# Minibinder contacts with a Flavobacteriales RNA-binding protein

A surface that mixes lysine and arginine with tryptophan and small polar residues poses a chemical problem: covering it strips water from charged groups, and a binder has to repay that cost. Such a site, on an RNA-binding protein from Flavobacteriales, was the target of a 94-residue helical minibinder.

Target sequence: MRVDKFLWSVRVFKTRSLATAAIREGKVFVGGVLIKASREVKPGEQISVRRNGITREWKVMDLPRSRVGASLVEHYTIEVTSQEELDKMETIRISRRKAPKMLGRPTKRNRRDWNKWMQ

Starting binder: HRRLINRILARIIKILIRIVKKTASPEGRDKLEEFGDDANSLLNDELSEDESIDMLIFASMGIIKIVRNNPNMSEKDKRIIIRILKIIIRILLQ

Computed backbone of the complex, before any changes:
């Protein structure tokens, strides 16, 4: 199973394109090695995702067919993030609110450029 | 309202994905499967309205690029599919 599909399937990312973008940005590792989106994962492998200065880690337990409900995620992966990273996550959570980030779309400022592209 | 429109657009995009897949390169097919899975996240009510709009625009632009670069698709079919996708983007930017 591809890493991008796996991460989306176990709800690490809301969309598959977000998982693929994180891989393309060099934020995803398997066994400590930077990967390409075509990399497949197997049970027993460990995935690391770097986000906002935090590295979260999961061990792959089994491969789902596709995206699963939140209650089923623990059948397929177990988070093994280090305590140091968990402490950083708690410090950041206390000190600020998470700002939503999305894949790009035009702002009001950029609409003229988009209209040229859409001609 | 907007939620219904976005769901209709997601279904249209899935139909277009099936059509484009028939002649896409292996890399194009992989990207089209990614966009199909994104549309399923919308159709399963897993995205906010803003997340849905952003995803639909991102997918539509990506499919246009795949169509433009597809040597195995007729120019007539390219024009039709790109026109539909540009209409979808304009609806989403309203």
């Amino acid at each position: 199973m591809r890493v991008d599909k796996f991460l989306w399937s176990v709800r690490v990312f809301k969309t598959r394109s977000l998982a693929t973008a994180a891989i393309r940005e060099g934020k995803v590792f398997v066994g400590g090695v930077l990967i390409k989106a075509s990399r497949e994962v197997k049970p027993g492998e460990q995935i690391s995702v770097r986000r906002n200065g935090i590295t979260r880690e999961w061990k792959v337990m089994d491969l789902p067919r596709s995206r699963v409900g939140a209650s089923l995620v623990e059948h397929y992966t177990i988070e093994v993030t280090s305590q140091e990273e968990l402490d950083k996550m708690e410090t950041i959570r206390i000190s600020r609110r998470k700002a939503p980030k999305m894949l790009g779309r035009p702002t009001k400022r950029n609409r003229r450029d988009w209209n040229k592209w859409m001609q | 309202h907007r939620r219904l429109i976005n769901r209709i657009l997601a279904r249209i995009i899935k139909i277009l994905i099936r059509i484009v897949k028939k002649t896409a390169s292996p890399e194009g097919r992989d990207k089209l499967e990614e966009f199909g899975d994104d549309a399923n996240s919308l159709l399963n009510d897993e995205l906010s309205e803003d997340e849905s709009i952003d995803m639909l625009i991102f997918a539509s632009m990506g499919i246009i690029k795949i169509v433009r670069n597809n040597p195995n698709m007729s120019e007539k079919d390219k024009r039709i599919i790109i026109r539909i996708l540009k209409i979808i983007i304009r609806i989403l930017l309203q």

All structures and binding outcomes were computed, and none was measured. Each mutant was built from and compared with the reference, the best design up to that point. Edits always refer to the binder.

## Helices 2 and 3

E51I replaced a helix 3 glutamate that lay against target K14 and formed a salt bridge with it. The modelled interaction became much weaker, and the mutant could not be placed reliably. Isoleucine probably left the lysine's charge without a partner.

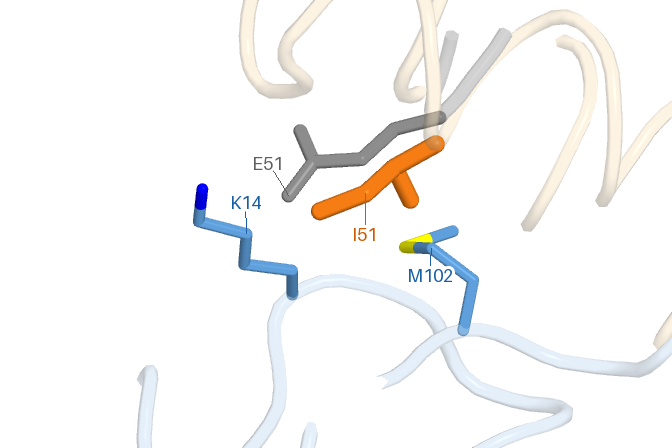
E51I overlaid on the reference pose near target K14 and M102, with the old side chain gray, the new one orange and target residues blue. Throughout, dashed lines are the polar contacts of just the one model drawn; the text counts only contacts that most of the models share.

S41K altered a helix 2 serine that hydrogen-bonded to target W8 and the backbone of target K14. This mutant was far inferior by the score and had no dependable pose. Lysine was likely too long for the space, besides bringing positive charge to a basic surface.

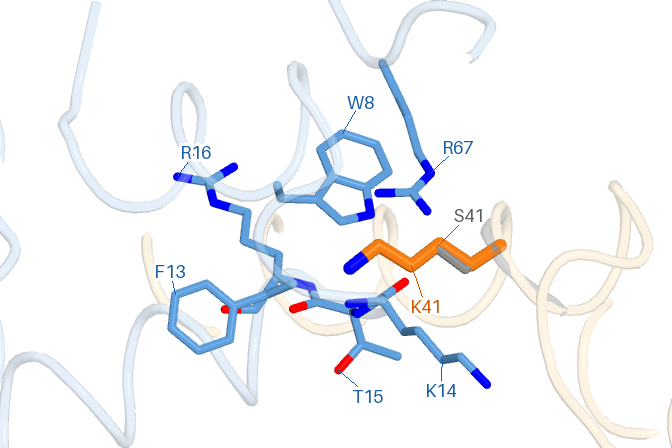
S41K overlaid on the reference pose among target W8, K14, T15 and R16.

E34Q changed a helix 2 glutamate that rested on target R16, S17 and T20 and hydrogen-bonded to the latter two, close to the like charge of target D4. The modelled interaction grew stronger, and the mutant became the reference. Q34 kept the packing and hydrogen bonds, while binder D37 gained a salt bridge to target K5. The neutral amide presumably relieved repulsion from D4 without sacrificing shape.

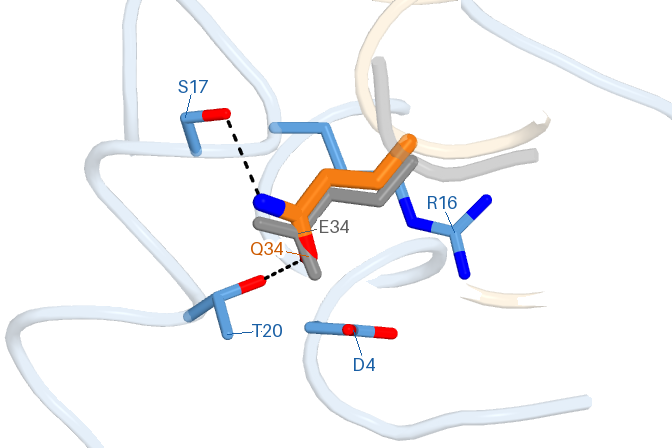
E34Q beside target D4, R16, S17 and T20.

I64F enlarged a helix 3 residue that leaned on target W117. The score was essentially unchanged, so the reference stood. F64 also met W117, but binder F58 and L93 lost contact with target L103 and P106, respectively. The ring seemed to offer no net advantage.

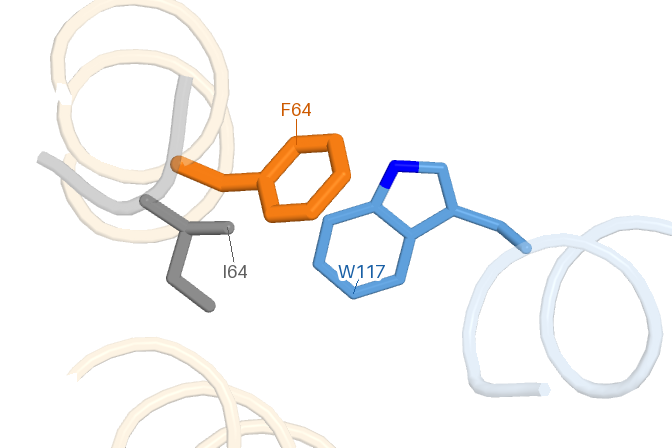
I64F next to target W117.

D38N+R68Y combined edits in helices 2 and 3. D38 had packed on target T15 and S17 and hydrogen-bonded to S17 and the R16 and S17 backbone, whereas R68 only grazed target W117. Predicted binding weakened sharply, leaving the pose uncertain. A carboxylate accepts backbone hydrogen bonds better than an amide does, making D38N the likelier cause, although it was not tested alone.

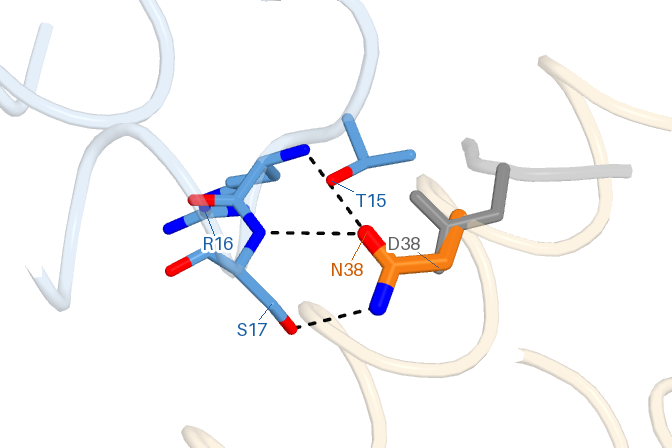
D38N with target T15, R16 and S17.

## The connecting loop and neighboring helices

E46D shortened a loop glutamate that formed salt bridges with target R11 and R67 and packed against R67. The mutant was superior by the score and became the reference. D46 kept both bridges without the packing, perhaps because a shorter side chain loses less freedom when held between arginines.

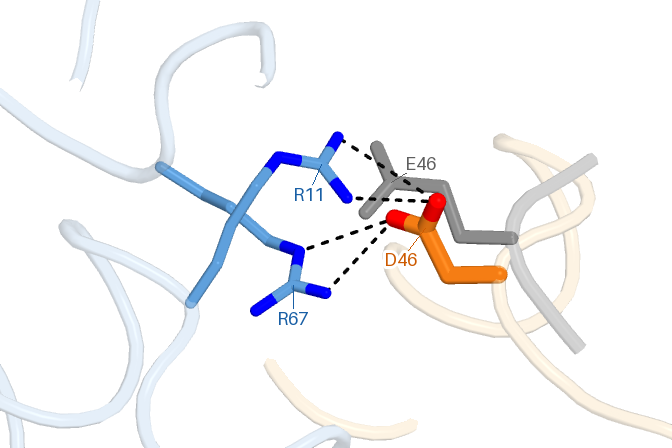
E46D with target R11 and R67.

D37A+D50A removed two carboxylates. D37 had paired with target K5 and R16 and packed on target W8 and R16, while D50, in helix 3, had paired with target R105. The modelled interaction was far weaker, with no credible arrangement of the complex. Lost charge pairing was a plausible cause, but the contributions could not be separated.

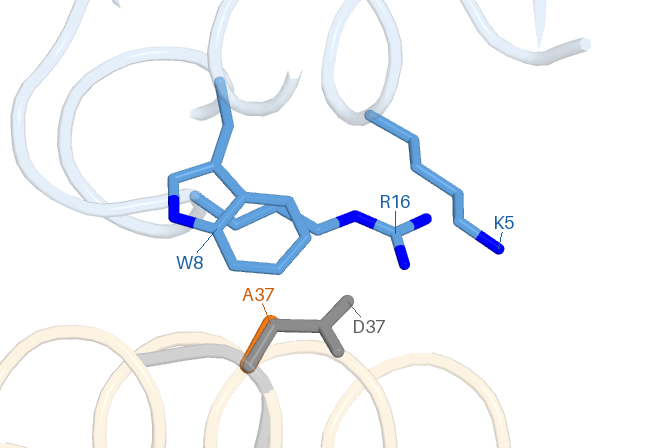
D37A near target K5, W8 and R16.

D50E lengthened the side chain that paired with target R105. The score stayed about level, and the edit was not kept. E50 had no stable target contact, suggesting that this salt bridge mattered little.

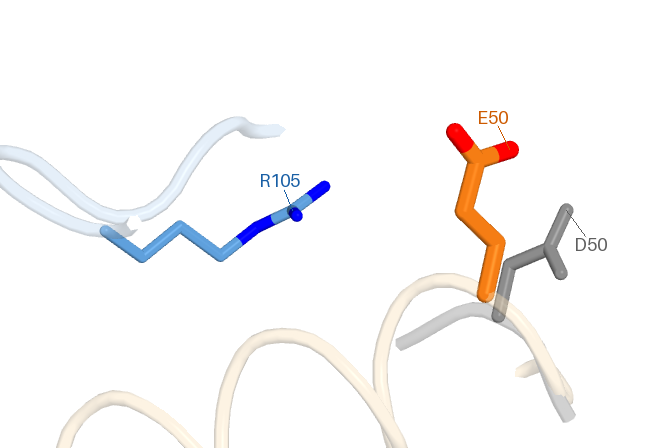
D50E near target R105.

D50E+R83K changed the same partner of target R105 along with a helix 4 arginine that lacked a steady contact. Again the predicted interaction was comparable to the reference, which was retained. Neither new residue engaged the target consistently, in keeping with peripheral roles.

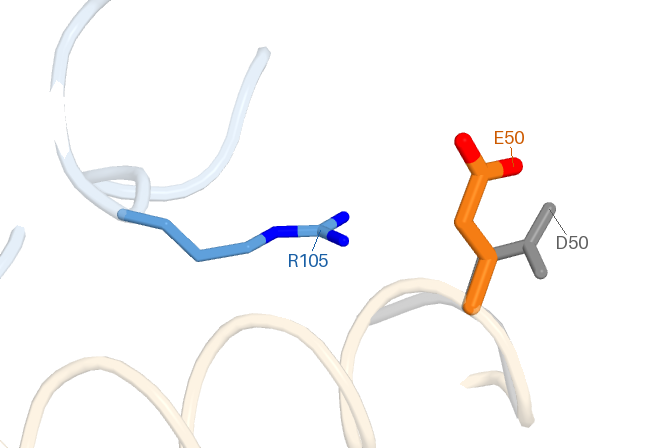
The D50E edit of D50E+R83K, near target R105.

R11K exchanged a basic residue in binder helix 1 that had no lasting target contact. It made no appreciable difference to the score and was dropped. Binder K11 likewise stayed clear, although binder M61 gained contact with target P106 and binder K86 hydrogen-bonded to the target Q119 backbone. The edit offered no direct explanation for these changes.

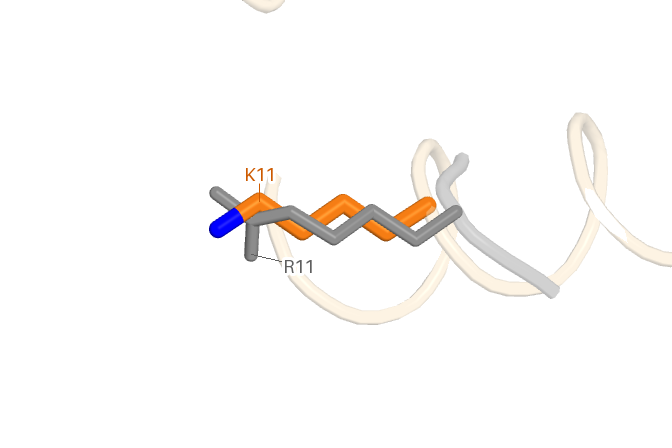
Binder edit R11K, with no target residue close enough to draw.

## Around target K14 and T15

S41W+E51R replaced the serine bonded to target W8 and the K14 backbone, together with the glutamate paired with K14. The mutant was greatly inferior by the score and could not be positioned with confidence. Tryptophan probably crowded the serine's niche, and arginine would have repelled K14. Either might have sufficed.

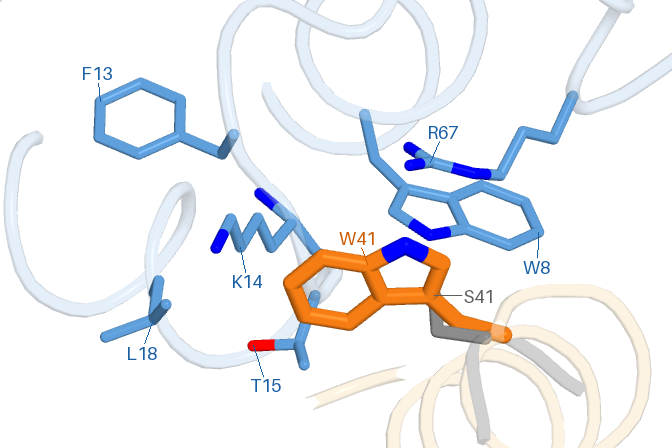
S41W overlaid on the reference pose among target W8, F13, K14 and T15.

L47E put a carboxylate in place of a loop leucine that packed on target K14 and T15. The modelled interaction weakened greatly, and no reliable pose emerged. Despite the nearby positive charge, this position appeared to need a fitted nonpolar contact.

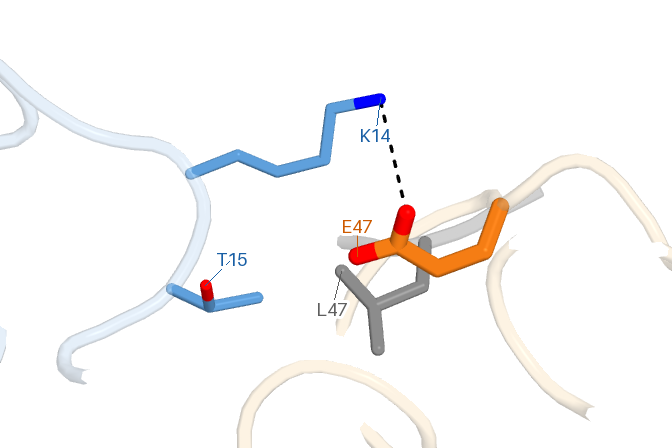
L47E beside target K14 and T15.

D37N+L47E combined that leucine edit with neutralization of the aspartate paired with target K5 and R16. This mutant also scored far below the reference, with its placement unresolved. Because L47E alone had done likewise, the result said little about D37N.

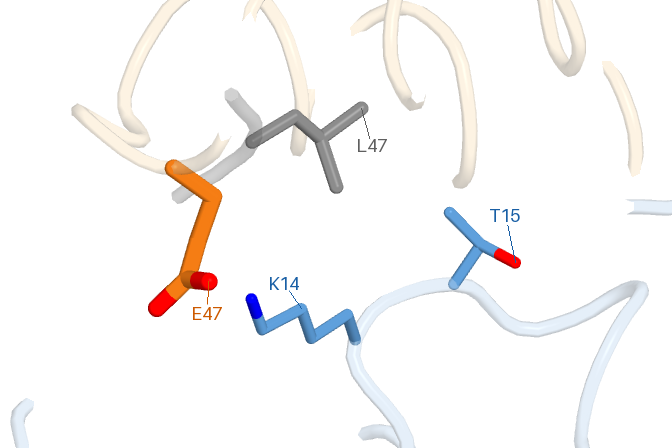
The L47E edit of D37N+L47E, overlaid on the reference pose by target K14 and T15.

## Helices 3 and 4 at the target's C-terminal end

D50E+L93Q changed the aspartate paired with target R105 and a helix 4 leucine resting on target P106. The modelled interaction got stronger, and both edits entered the reference. The pose shifted: E50 paired with target R111, and Q93 had no steady contact. Binder D54 now packed on target R111 and W114, and binder M55 on W114, while binder M61, I64 and K86 lost packing on target W114, W117 and M118, respectively. Since D50E alone had been neutral, releasing the leucine may have allowed a better seating, though L93Q was never tested separately.

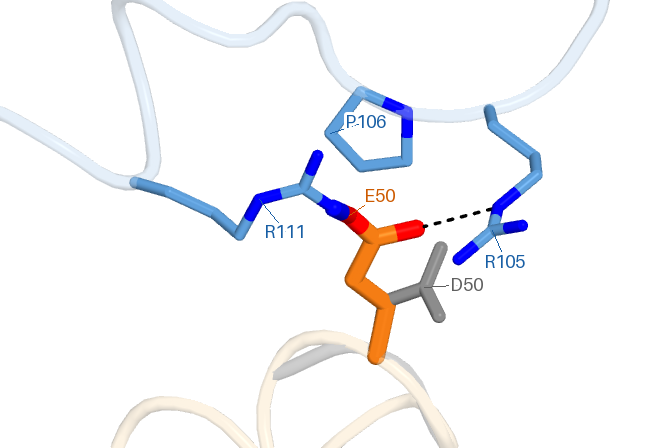
D50E near target R105, P106 and R111, with the old binder overlaid on the new pose.

## The loop and its flanking helices

D38V placed a branched hydrocarbon where helix 2 hydrogen-bonded to target S17 and the R16 and S17 backbone. Predicted binding was much weaker, and the model settled on no trustworthy pose. Valine cannot accept those bonds, which supported the earlier suspicion about D38N.

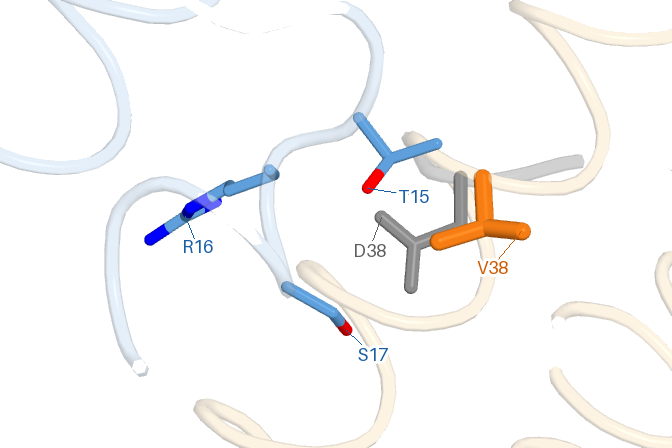
D38V overlaid on the reference pose at target T15, R16 and S17.

L47W enlarged the loop leucine lying on target K14 and T15. The mutant proved far inferior by the score, with no well-defined placement. Together with L47E, this suggested that size mattered here as well as nonpolar character.

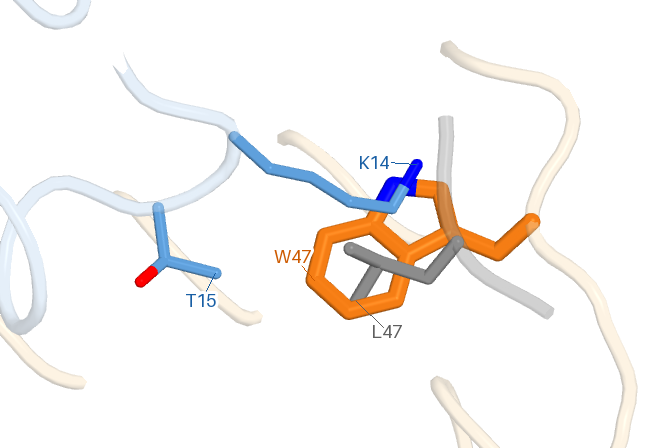
L47W beside target K14 and T15.

K31V+E51K changed a helix 2 lysine that brushed target R24 and the glutamate that paired with target K14 and now packed on target W114. The modelled interaction fell off steeply, and the pose became indeterminate. Charge reversal beside K14 was the likelier cause, consistent with the other replacements of E51, but K31V could not be excluded.

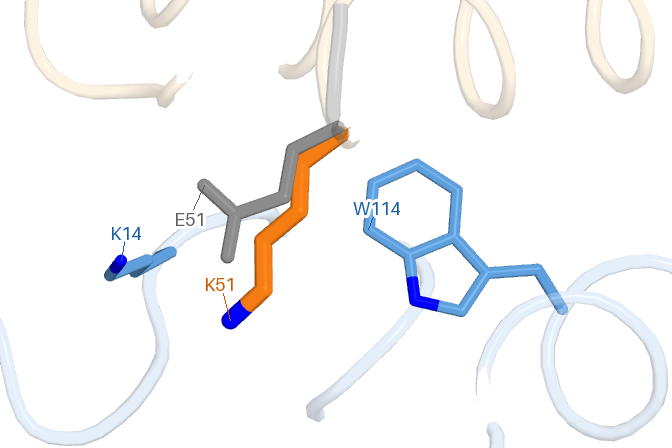
E51K overlaid on the reference pose near target K14 and W114.

D46N neutralized the loop aspartate bridging target R11 and R67. The modelled interaction became weaker, and the reference was kept. N46 made no persistent contact. In a shifted pose, binder D45 took over both arginines and binder E33 paired with target K5, while binder D38 and D54 lost packing contacts. The neighboring carboxylate may have partly compensated for the missing charge.

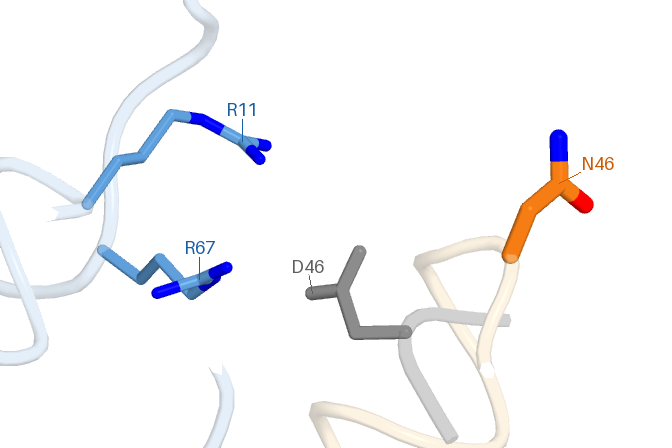
D46N near target R11 and R67.

D45G+M61K changed a loop aspartate and a helix 3 methionine, neither in steady contact with the target in the reference. The mutant was superior by the score, and both edits were carried forward. Neither new residue engaged the target, although binder E51 regained packing on target K14. The contacts did not clearly explain the gain or assign it to either edit.

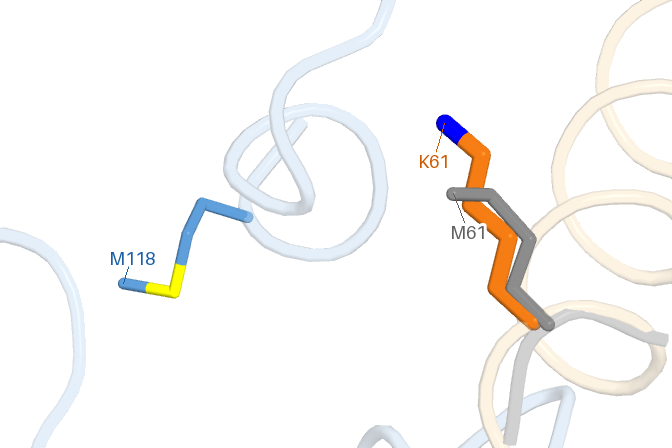
M61K near target M118.

## The complete interface

This last mutant was the best design overall, carrying E34Q+D45G+E46D+D50E+M61K+L93Q. It was far superior to the start by the score, and its interface was predicted with confidence.

Final binder: HRRLINRILARIIKILIRIVKKTASPEGRDKLEQFGDDANSLLNGDLSEEESIDMLIFASKGIIKIVRNNPNMSEKDKRIIIRILKIIIRILQQ

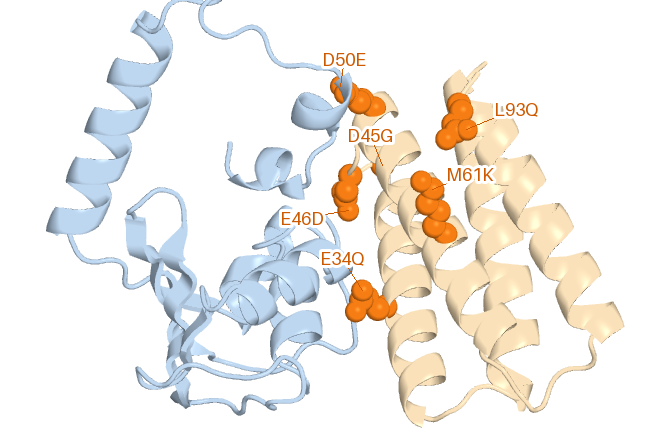
The final complex, with the target pale blue, the binder pale orange and side chains that differ from the start shown as orange spheres.

The predictions favored an interface carried by binder helix 2, the following loop and the start of helix 3. They favored carboxylates at specific binder positions: D38 against the target R16 and S17 backbone, D46 with target R11 and R67 (aspartate ahead of glutamate), and E51 with target K14. Binder D37 paired with target K5 and R16, though its importance was never isolated. Binder D30 on target R2 and binder F58 on target S17 and W114 completed the interface but went untested.

Elsewhere on the binder, the predictions favored a neutral amide at 34 near target D4, a small hydrogen-bonding serine at 41 and a medium-sized nonpolar leucine at 47. They argued against bulky side chains at 41 or 47, positive charge at 41 or 51, removing the carboxylate at 38, 46 or 51, and adding one at 47 simply because the target is basic.